User: What chemical problem does this site on a short-chain dehydrogenase from Hypocreales pose for an antibody Fv?

The target: MPGISPIVLILGAGPKVGLPTAKAFASRGYKVAVAARSLNEADSTDSQLNIKSDFANPDDVVNAFVKVKRELGIPSVVIYNGMS

The starting design: VH: QVQLVQSGAEVKKPGSSVKVSCKASGGTFDELFLSWVRQAPGQGLEWMGWIFIGVGFANYAQKFQGRVIITADESSNTAYMELNSLKSEDTAVYYCAKRGDNFPDDFYDNNRNALEIWGQGTMVTVSS VL: DIVLTQTPLSLPVSLGDQASISCRSSQSLSNFFNSNNLHWYLQKPGQSPKLLIYKASNLASGVPDRFSGSGSGTDFTLKISRVEAEDLGVYFCSQLGLFLKYTFGAGTKLELK

A model of the two together, with the target as the first chain:
Amino acid sequence: MPGISPIVLILGAGPKVGLPTAKAFASRGYKVAVAARSLNEADSTDSQLNIKSDFANPDDVVNAFVKVKRELGIPSVVIYNGMS
Amino acid sequence: QVQLVQSGAEVKKPGSSVKVSCKASGGTFDELFLSWVRQAPGQGLEWMGWIFIGVGFANYAQKFQGRVIITADESSNTAYMELNSLKSEDTAVYYCAKRGDNFPDDFYDNNRNALEIWGQGTMVTVSS
Amino acid sequence: DIVLTQTPLSLPVSLGDQASISCRSSQSLSNFFNSNNLHWYLQKPGQSPKLLIYKASNLASGVPDRFSGSGSGTDFTLKISRVEAEDLGVYFCSQLGLFLKYTFGAGTKLELK
């Protein structure tokens, strides 16, 4: 693989688990995408893509995966922090 | 319009594994969410899980967690469902299916929330 | 988790009868972004399921207008105004829930008396 940063997609990021997880991956050189209800997309940075999502909405689930692939690329890690 | 074509029928012994393929044609594969649904003879439909093919991420129904592996090969537009540790109760027709297409001006009353397009089904028989 | 309960499980009819099939959801479907994500399928013997009605009341392409769907919230109904031989088979309701999880009712077999 070329020297492209790995990508993580974090689904359902809450402040206790999802945000610390995003920070941990970012510290290891990952580009991070976070998809959750309580995000402001304008707070996105070059290192973290914020996707405002509610997974009770089917379109938000689809859009989270489409947007991360379009904006960052194919994630090598996907983490679902929502309900099981 | 996307068409889904599945691999042929299989006869398996208990304890073995089966891997069913589903090839999509006639559309872009990288935006597809494909579901796997099975139906035992004379029984209802049972959702097993989905995969977003462009990323290769799969989500599973709790009943099948730990026994089913759903994968994709984006280069061949093919999804796979592998079911391990087969039992006679796994005898069923296995379907792949996808949502209806999204057209640019179809923000209301579209069929994207229903499984509109179904493969032909793959009969898997588990017997001694 | 949403449970869909279909009644009846078997519906014997004569050709030309009106038929009515019920699907009840354990939770209101109106509160999922006003989508009414309740769909109806017909499966004829030896065939894949075919979509009849999507989002409670919308006929899928090519479905005759003797089929109709109604309901919202927890109670949904599929009706056939005049049953024809091609309508025989098993009817399933289905819904799309959290994180693209599909669920199905147990089915209603429409069969000749």

Model: A binder must cover a hydrophobic helix face and nearby strands while accommodating the charges around them, including the target's D59, K69 and R70. Structures and binding effects here are model predictions, so experiments might disagree. Numbering runs sequentially along each chain.

User: What does heavy-chain E31Y do, in CDR-H1?

Model: Predicted affinity decreases sharply. The glutamate has no steady target contact, yet with tyrosine the complex cannot be placed reliably. Lost charge or added bulk might matter, but the contacts do not explain it.

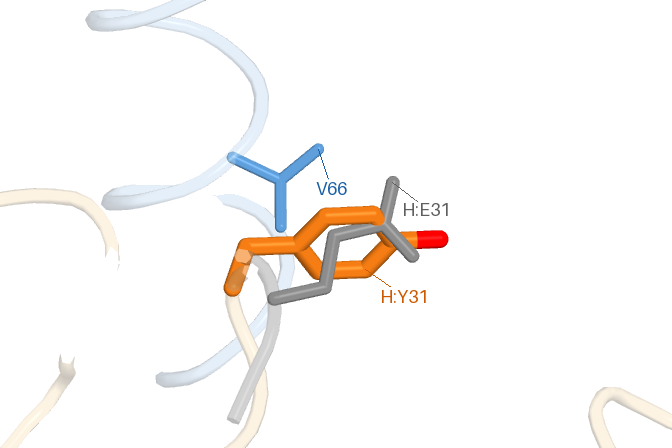
Heavy-chain E31Y laid onto the earlier pose near target V66, with the old side chain gray, the new orange and target residues blue. Dashes in these pictures mark polar contacts in a single prediction; some don't hold up in repeat predictions, and the text doesn't count them.

User: And heavy-chain F107Y, in CDR-H3?

Model: Predicted binding is essentially unchanged. Neither ring steadily touches the target, so the added hydroxyl presumably has little to act on.

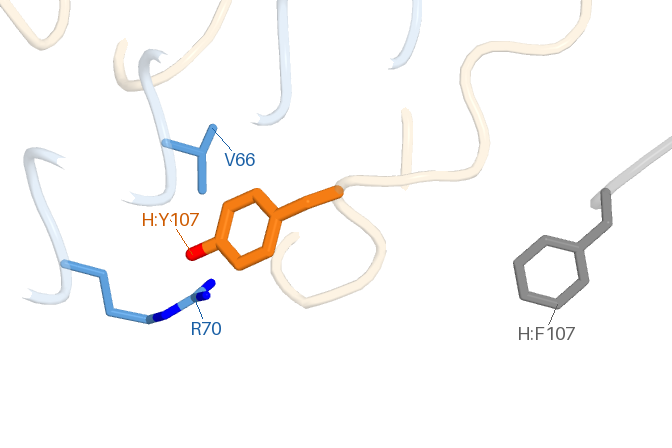
Heavy-chain F107Y near target V66 and R70, with the old binder laid onto the new pose.

User: What about heavy-chain F57A, in CDR-H2?

Model: It is expected to hurt badly. The phenylalanine lies against target F65 and V78, while alanine yields no dependable binding arrangement. A methyl group probably leaves too much of that hydrophobic patch uncovered.

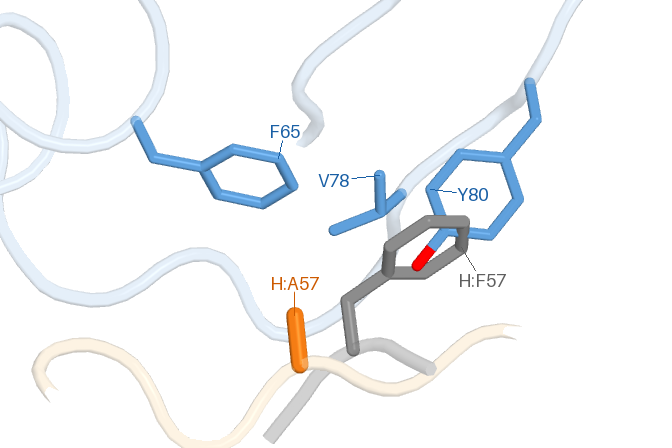
Heavy-chain F57A with target F65, V78 and Y80.

User: And heavy-chain F57I?

Model: This also ranks far lower. The modelled docking again becomes uncertain, suggesting that hydrophobicity alone cannot replace a flat ring against target F65 and V78.

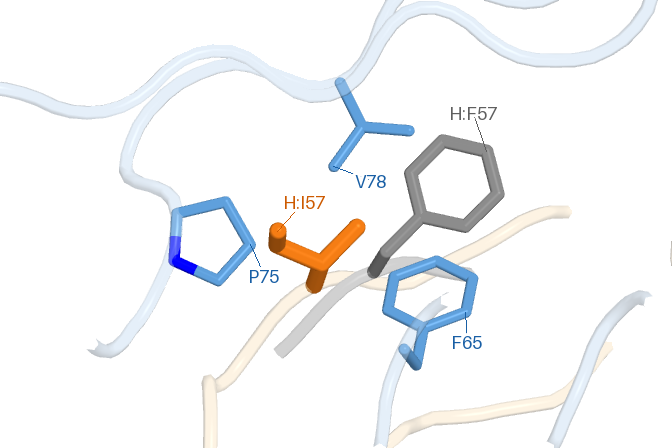
Heavy-chain F57I with target F65, P75 and V78.

User: How does light-chain L96V fare, in CDR-L3?

Model: Predicted affinity increases, making this the running best. Valine keeps leucine's contact with target P58. Heavy-chain W50 gains target V61, heavy-chain R99 gains V62 and light-chain F99 gains M83, while light-chain F33 loses D54. The shorter side chain may let its neighbours settle better.

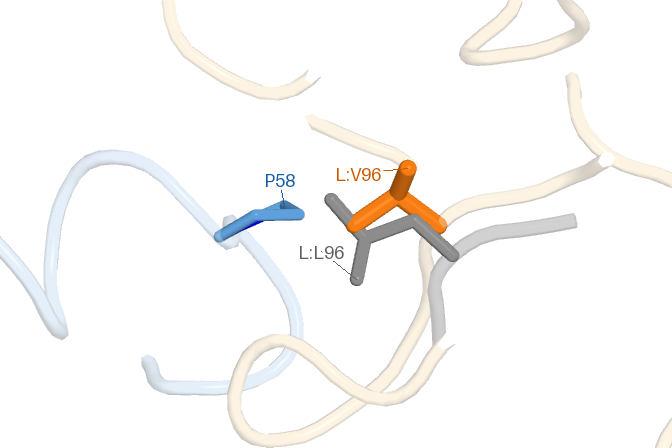
Light-chain L96V with target P58.

User: What about light-chain L98F, in the same loop?

Model: It is predicted to be helpful and joins L96V in the running best. Leucine touches target F55, whereas phenylalanine covers A56 too, plausibly through its broader face. Heavy-chain D30 and E31 gain salt bridges to target K69 and R70, respectively, although heavy-chain E74 loses its bridge to K69 and light-chain F99 leaves M83. The benefit may therefore be partly indirect.

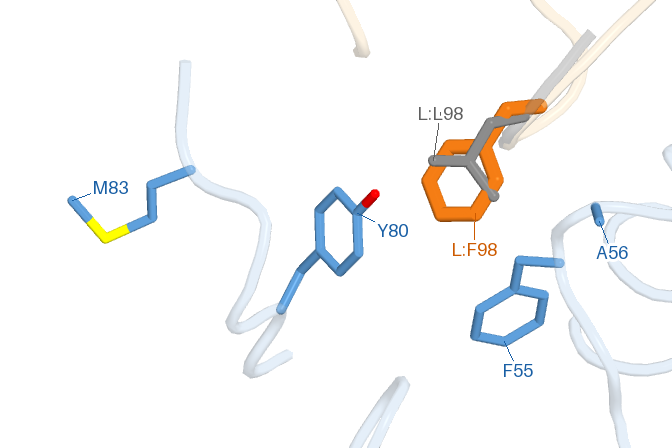
Light-chain L98F with target F55, A56, Y80 and M83.

User: And heavy-chain N111M, in CDR-H3?

Model: The design ranks about level with the running best. Asparagine hydrogen-bonds to target D59; methionine loses that bond but touches both D59 and V62. The nonpolar contact may offset the loss.

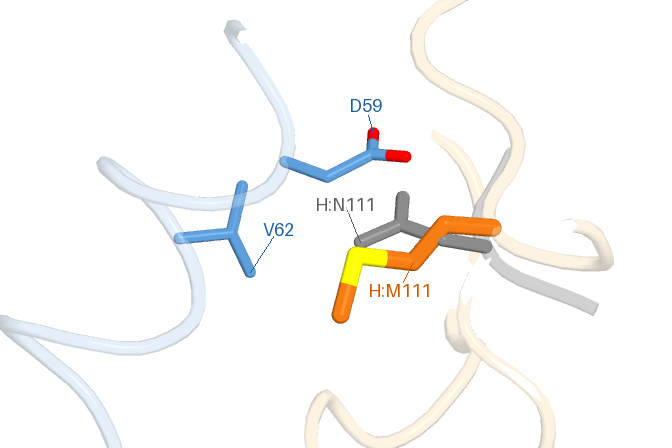
Heavy-chain N111M with target D59 and V62.

User: What does heavy-chain R99L do, in that loop?

Model: It is predicted to be harmless, without any gain. Arginine rests against target V62, which leucine only grazes. Light-chain K55 forms a salt bridge with target D59, perhaps compensating, while light-chain F33 loses target N57.

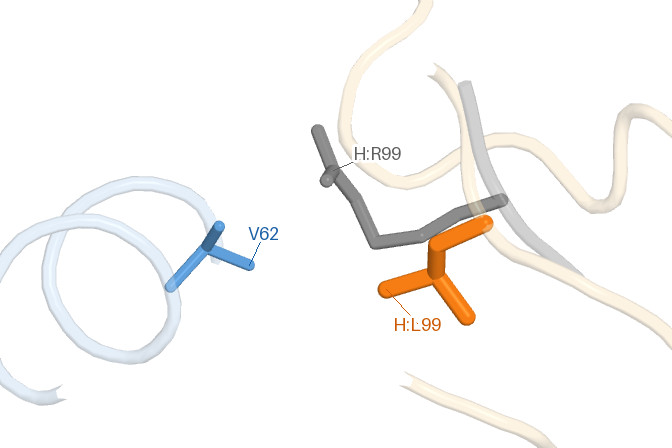
Heavy-chain R99L with target V62.

User: And light-chain F33Y, in CDR-L1?

Model: Predicted affinity holds steady. Tyrosine retains the contact with target N57 and adds D54, and the salt bridge from heavy-chain framework E74 to target K69 returns. This polar edge seems to accept either ring.

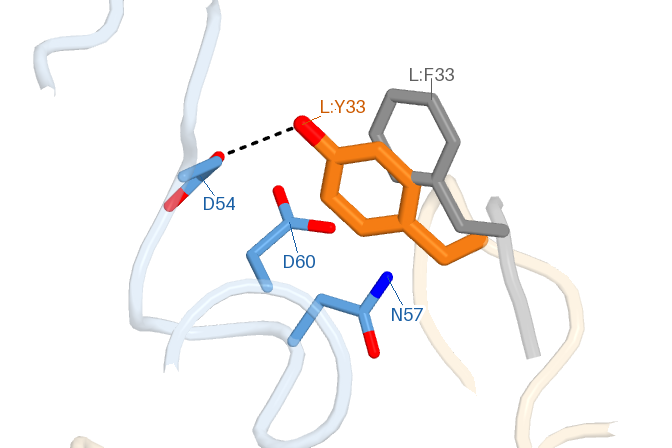
Light-chain F33Y with target D54, N57 and D60.

User: What happens with light-chain F99S, in CDR-L3?

Model: Predicted binding is greatly reduced. Phenylalanine nestles among target L11, F55, V61 and Y80. Serine keeps the backbone hydrogen bond to F55 and adds a hydrogen bond to Y80, but gives up the hydrophobic contacts. The heavy-chain D30 and E31 salt bridges also disappear. A polar bond apparently cannot replace filling this pocket.

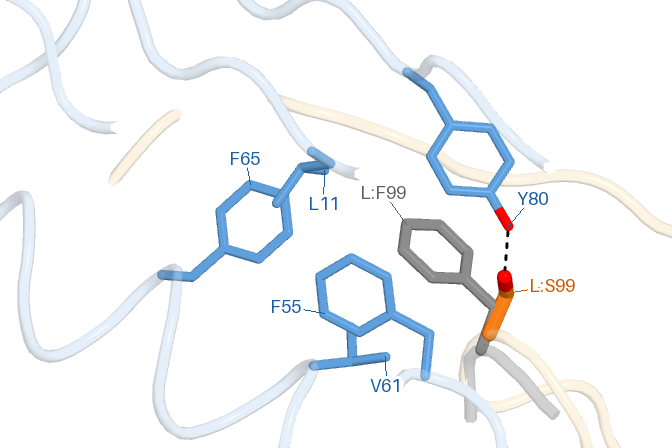
Light-chain F99S with target L11, F55, V61, F65 and Y80.

User: And heavy-chain E31R?

Model: It is expected to hurt. In the running best, glutamate pairs with target R70; arginine loses that bridge and merely brushes V66. Heavy-chain F52 also loses its contact with V66. Charge repulsion is plausible, and together with the tyrosine result this suggests a preference for an acid.

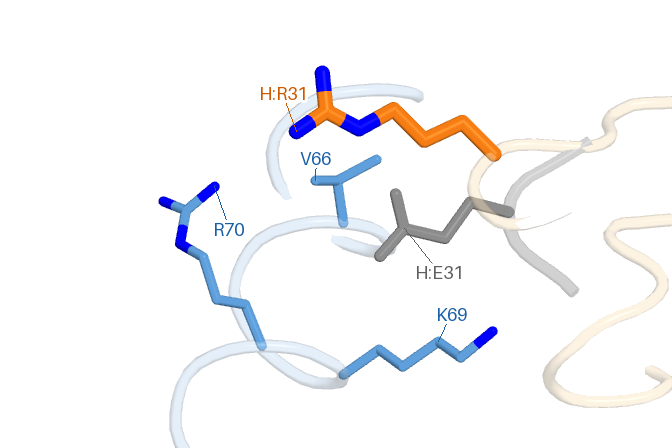
Heavy-chain E31R with target V66, K69 and R70.

User: How about heavy-chain F57H?

Model: It ranks lower. Histidine keeps phenylalanine's contacts with target F65, V78 and now Y80, adding a hydrogen bond to Y80, but the heavy-chain D30 and E31 salt bridges are lost. A flat ring seems to preserve the docking where alanine and isoleucine do not, though a polar one probably suits this patch less well.

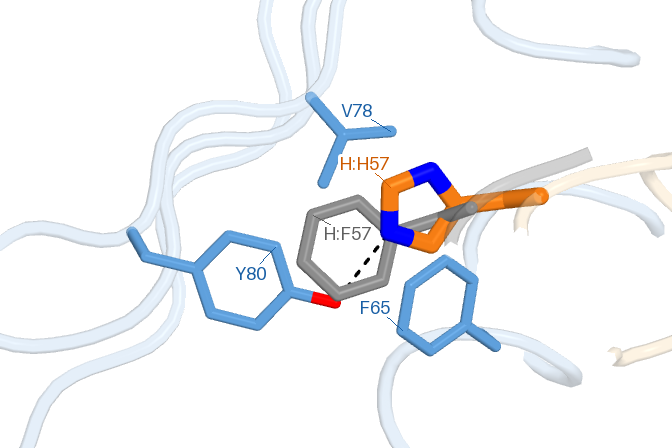
Heavy-chain F57H with target F65, V78 and Y80.

User: And heavy-chain P104Y, in CDR-H3?

Model: Predicted binding stays much the same. Both residues lean on target R70, and the larger ring finds no additional partner.

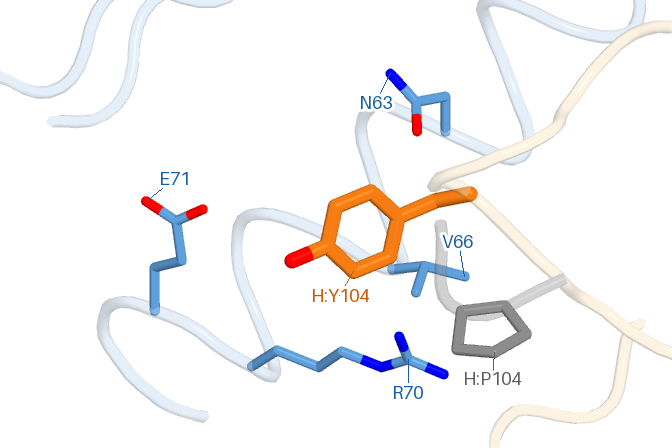
Heavy-chain P104Y near target N63, V66, R70 and E71, with the old binder laid onto the new pose.

User: What about heavy-chain R99W?

Model: This mutation is predicted to be harmful. Tryptophan still touches target V62, but heavy-chain W50 loses target V61, heavy-chain F57 loses Y80 and heavy-chain N111 makes less contact with D59, despite new light-chain contacts. Since leucine is tolerated, rigid bulk is a likelier cause than lost charge.

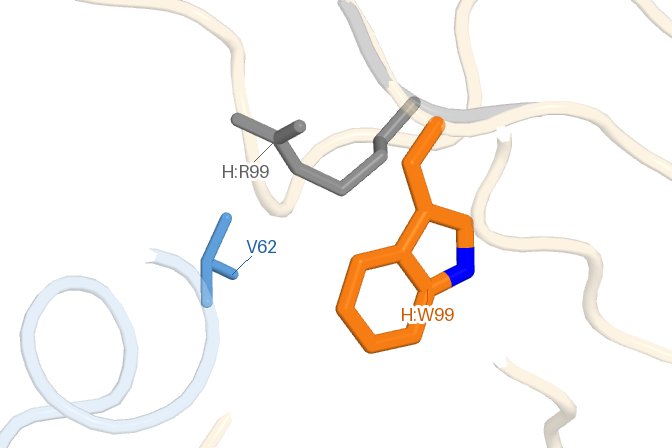
Heavy-chain R99W with target V62.

User: And heavy-chain F33V, in CDR-H1?

Model: Predicted affinity is about unchanged. Valine keeps target V62 but loses F65, and heavy-chain E31 loses its salt bridge. New polar contacts may compensate, including a bridge from heavy-chain R99 to target D59.

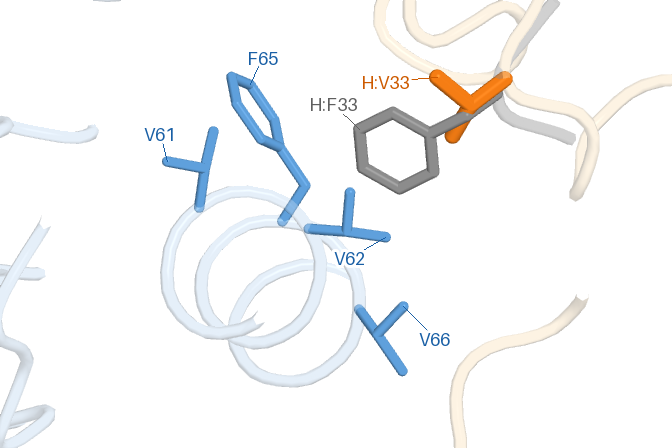
Heavy-chain F33V with target V61, V62, F65 and V66.

User: What does heavy-chain F52L do, in CDR-H2?

Model: Predicted affinity decreases. Phenylalanine spans target F65 and V66, whereas leucine reaches only F65. The binder shifts, heavy-chain W50 and V55 lose F65, and the heavy-chain E31 salt bridge breaks. The ring may brace this loop against the helix.

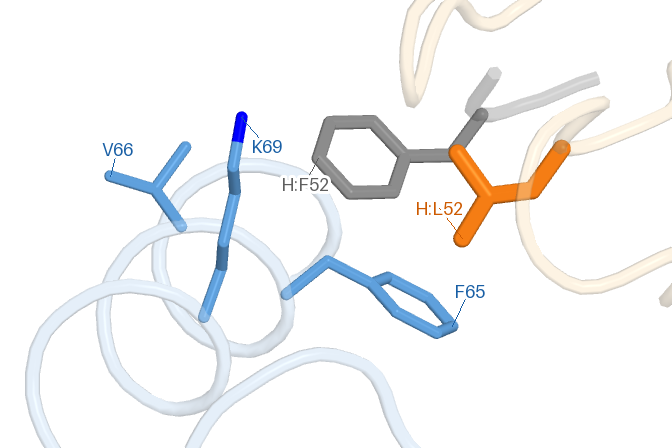
Heavy-chain F52L with target F65, V66 and K69.

User: Which design comes out best overall?

Model: The one carrying light-chain L96V/L98F. It ranks far higher than the start, with moderate confidence in its predicted interface.

Its sequence: VH: QVQLVQSGAEVKKPGSSVKVSCKASGGTFDELFLSWVRQAPGQGLEWMGWIFIGVGFANYAQKFQGRVIITADESSNTAYMELNSLKSEDTAVYYCAKRGDNFPDDFYDNNRNALEIWGQGTMVTVSS VL: DIVLTQTPLSLPVSLGDQASISCRSSQSLSNFFNSNNLHWYLQKPGQSPKLLIYKASNLASGVPDRFSGSGSGTDFTLKISRVEAEDLGVYFCSQVGFFLKYTFGAGTKLELK

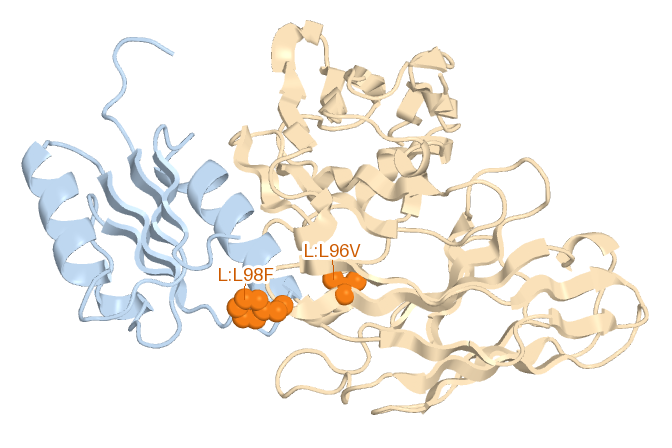
The final complex, with the target pale blue, the binder pale orange and side chains differing from the start as orange spheres.

User: What does this target want from a binder?

Model: The predictions favor phenylalanines on its hydrophobic surface: light-chain F99 among target L11, F55, V61 and Y80, heavy-chain F57 against target F65, V78 and Y80, and heavy-chain F52 across target F65 and V66. Nearby, they favor compact light-chain V96 at target P58, aromatic light-chain F98 over target F55 and A56, and acidic heavy-chain E31 facing target R70.

Heavy-chain positions 33, 104, 107 and 111 and light-chain position 33 tolerate the replacements tried, without predicted gain. The changes to avoid are smaller or more polar residues at the three central phenylalanines, tyrosine or arginine at heavy-chain 31, and tryptophan at heavy-chain 99, even when they bring new hydrogen bonds or contacts.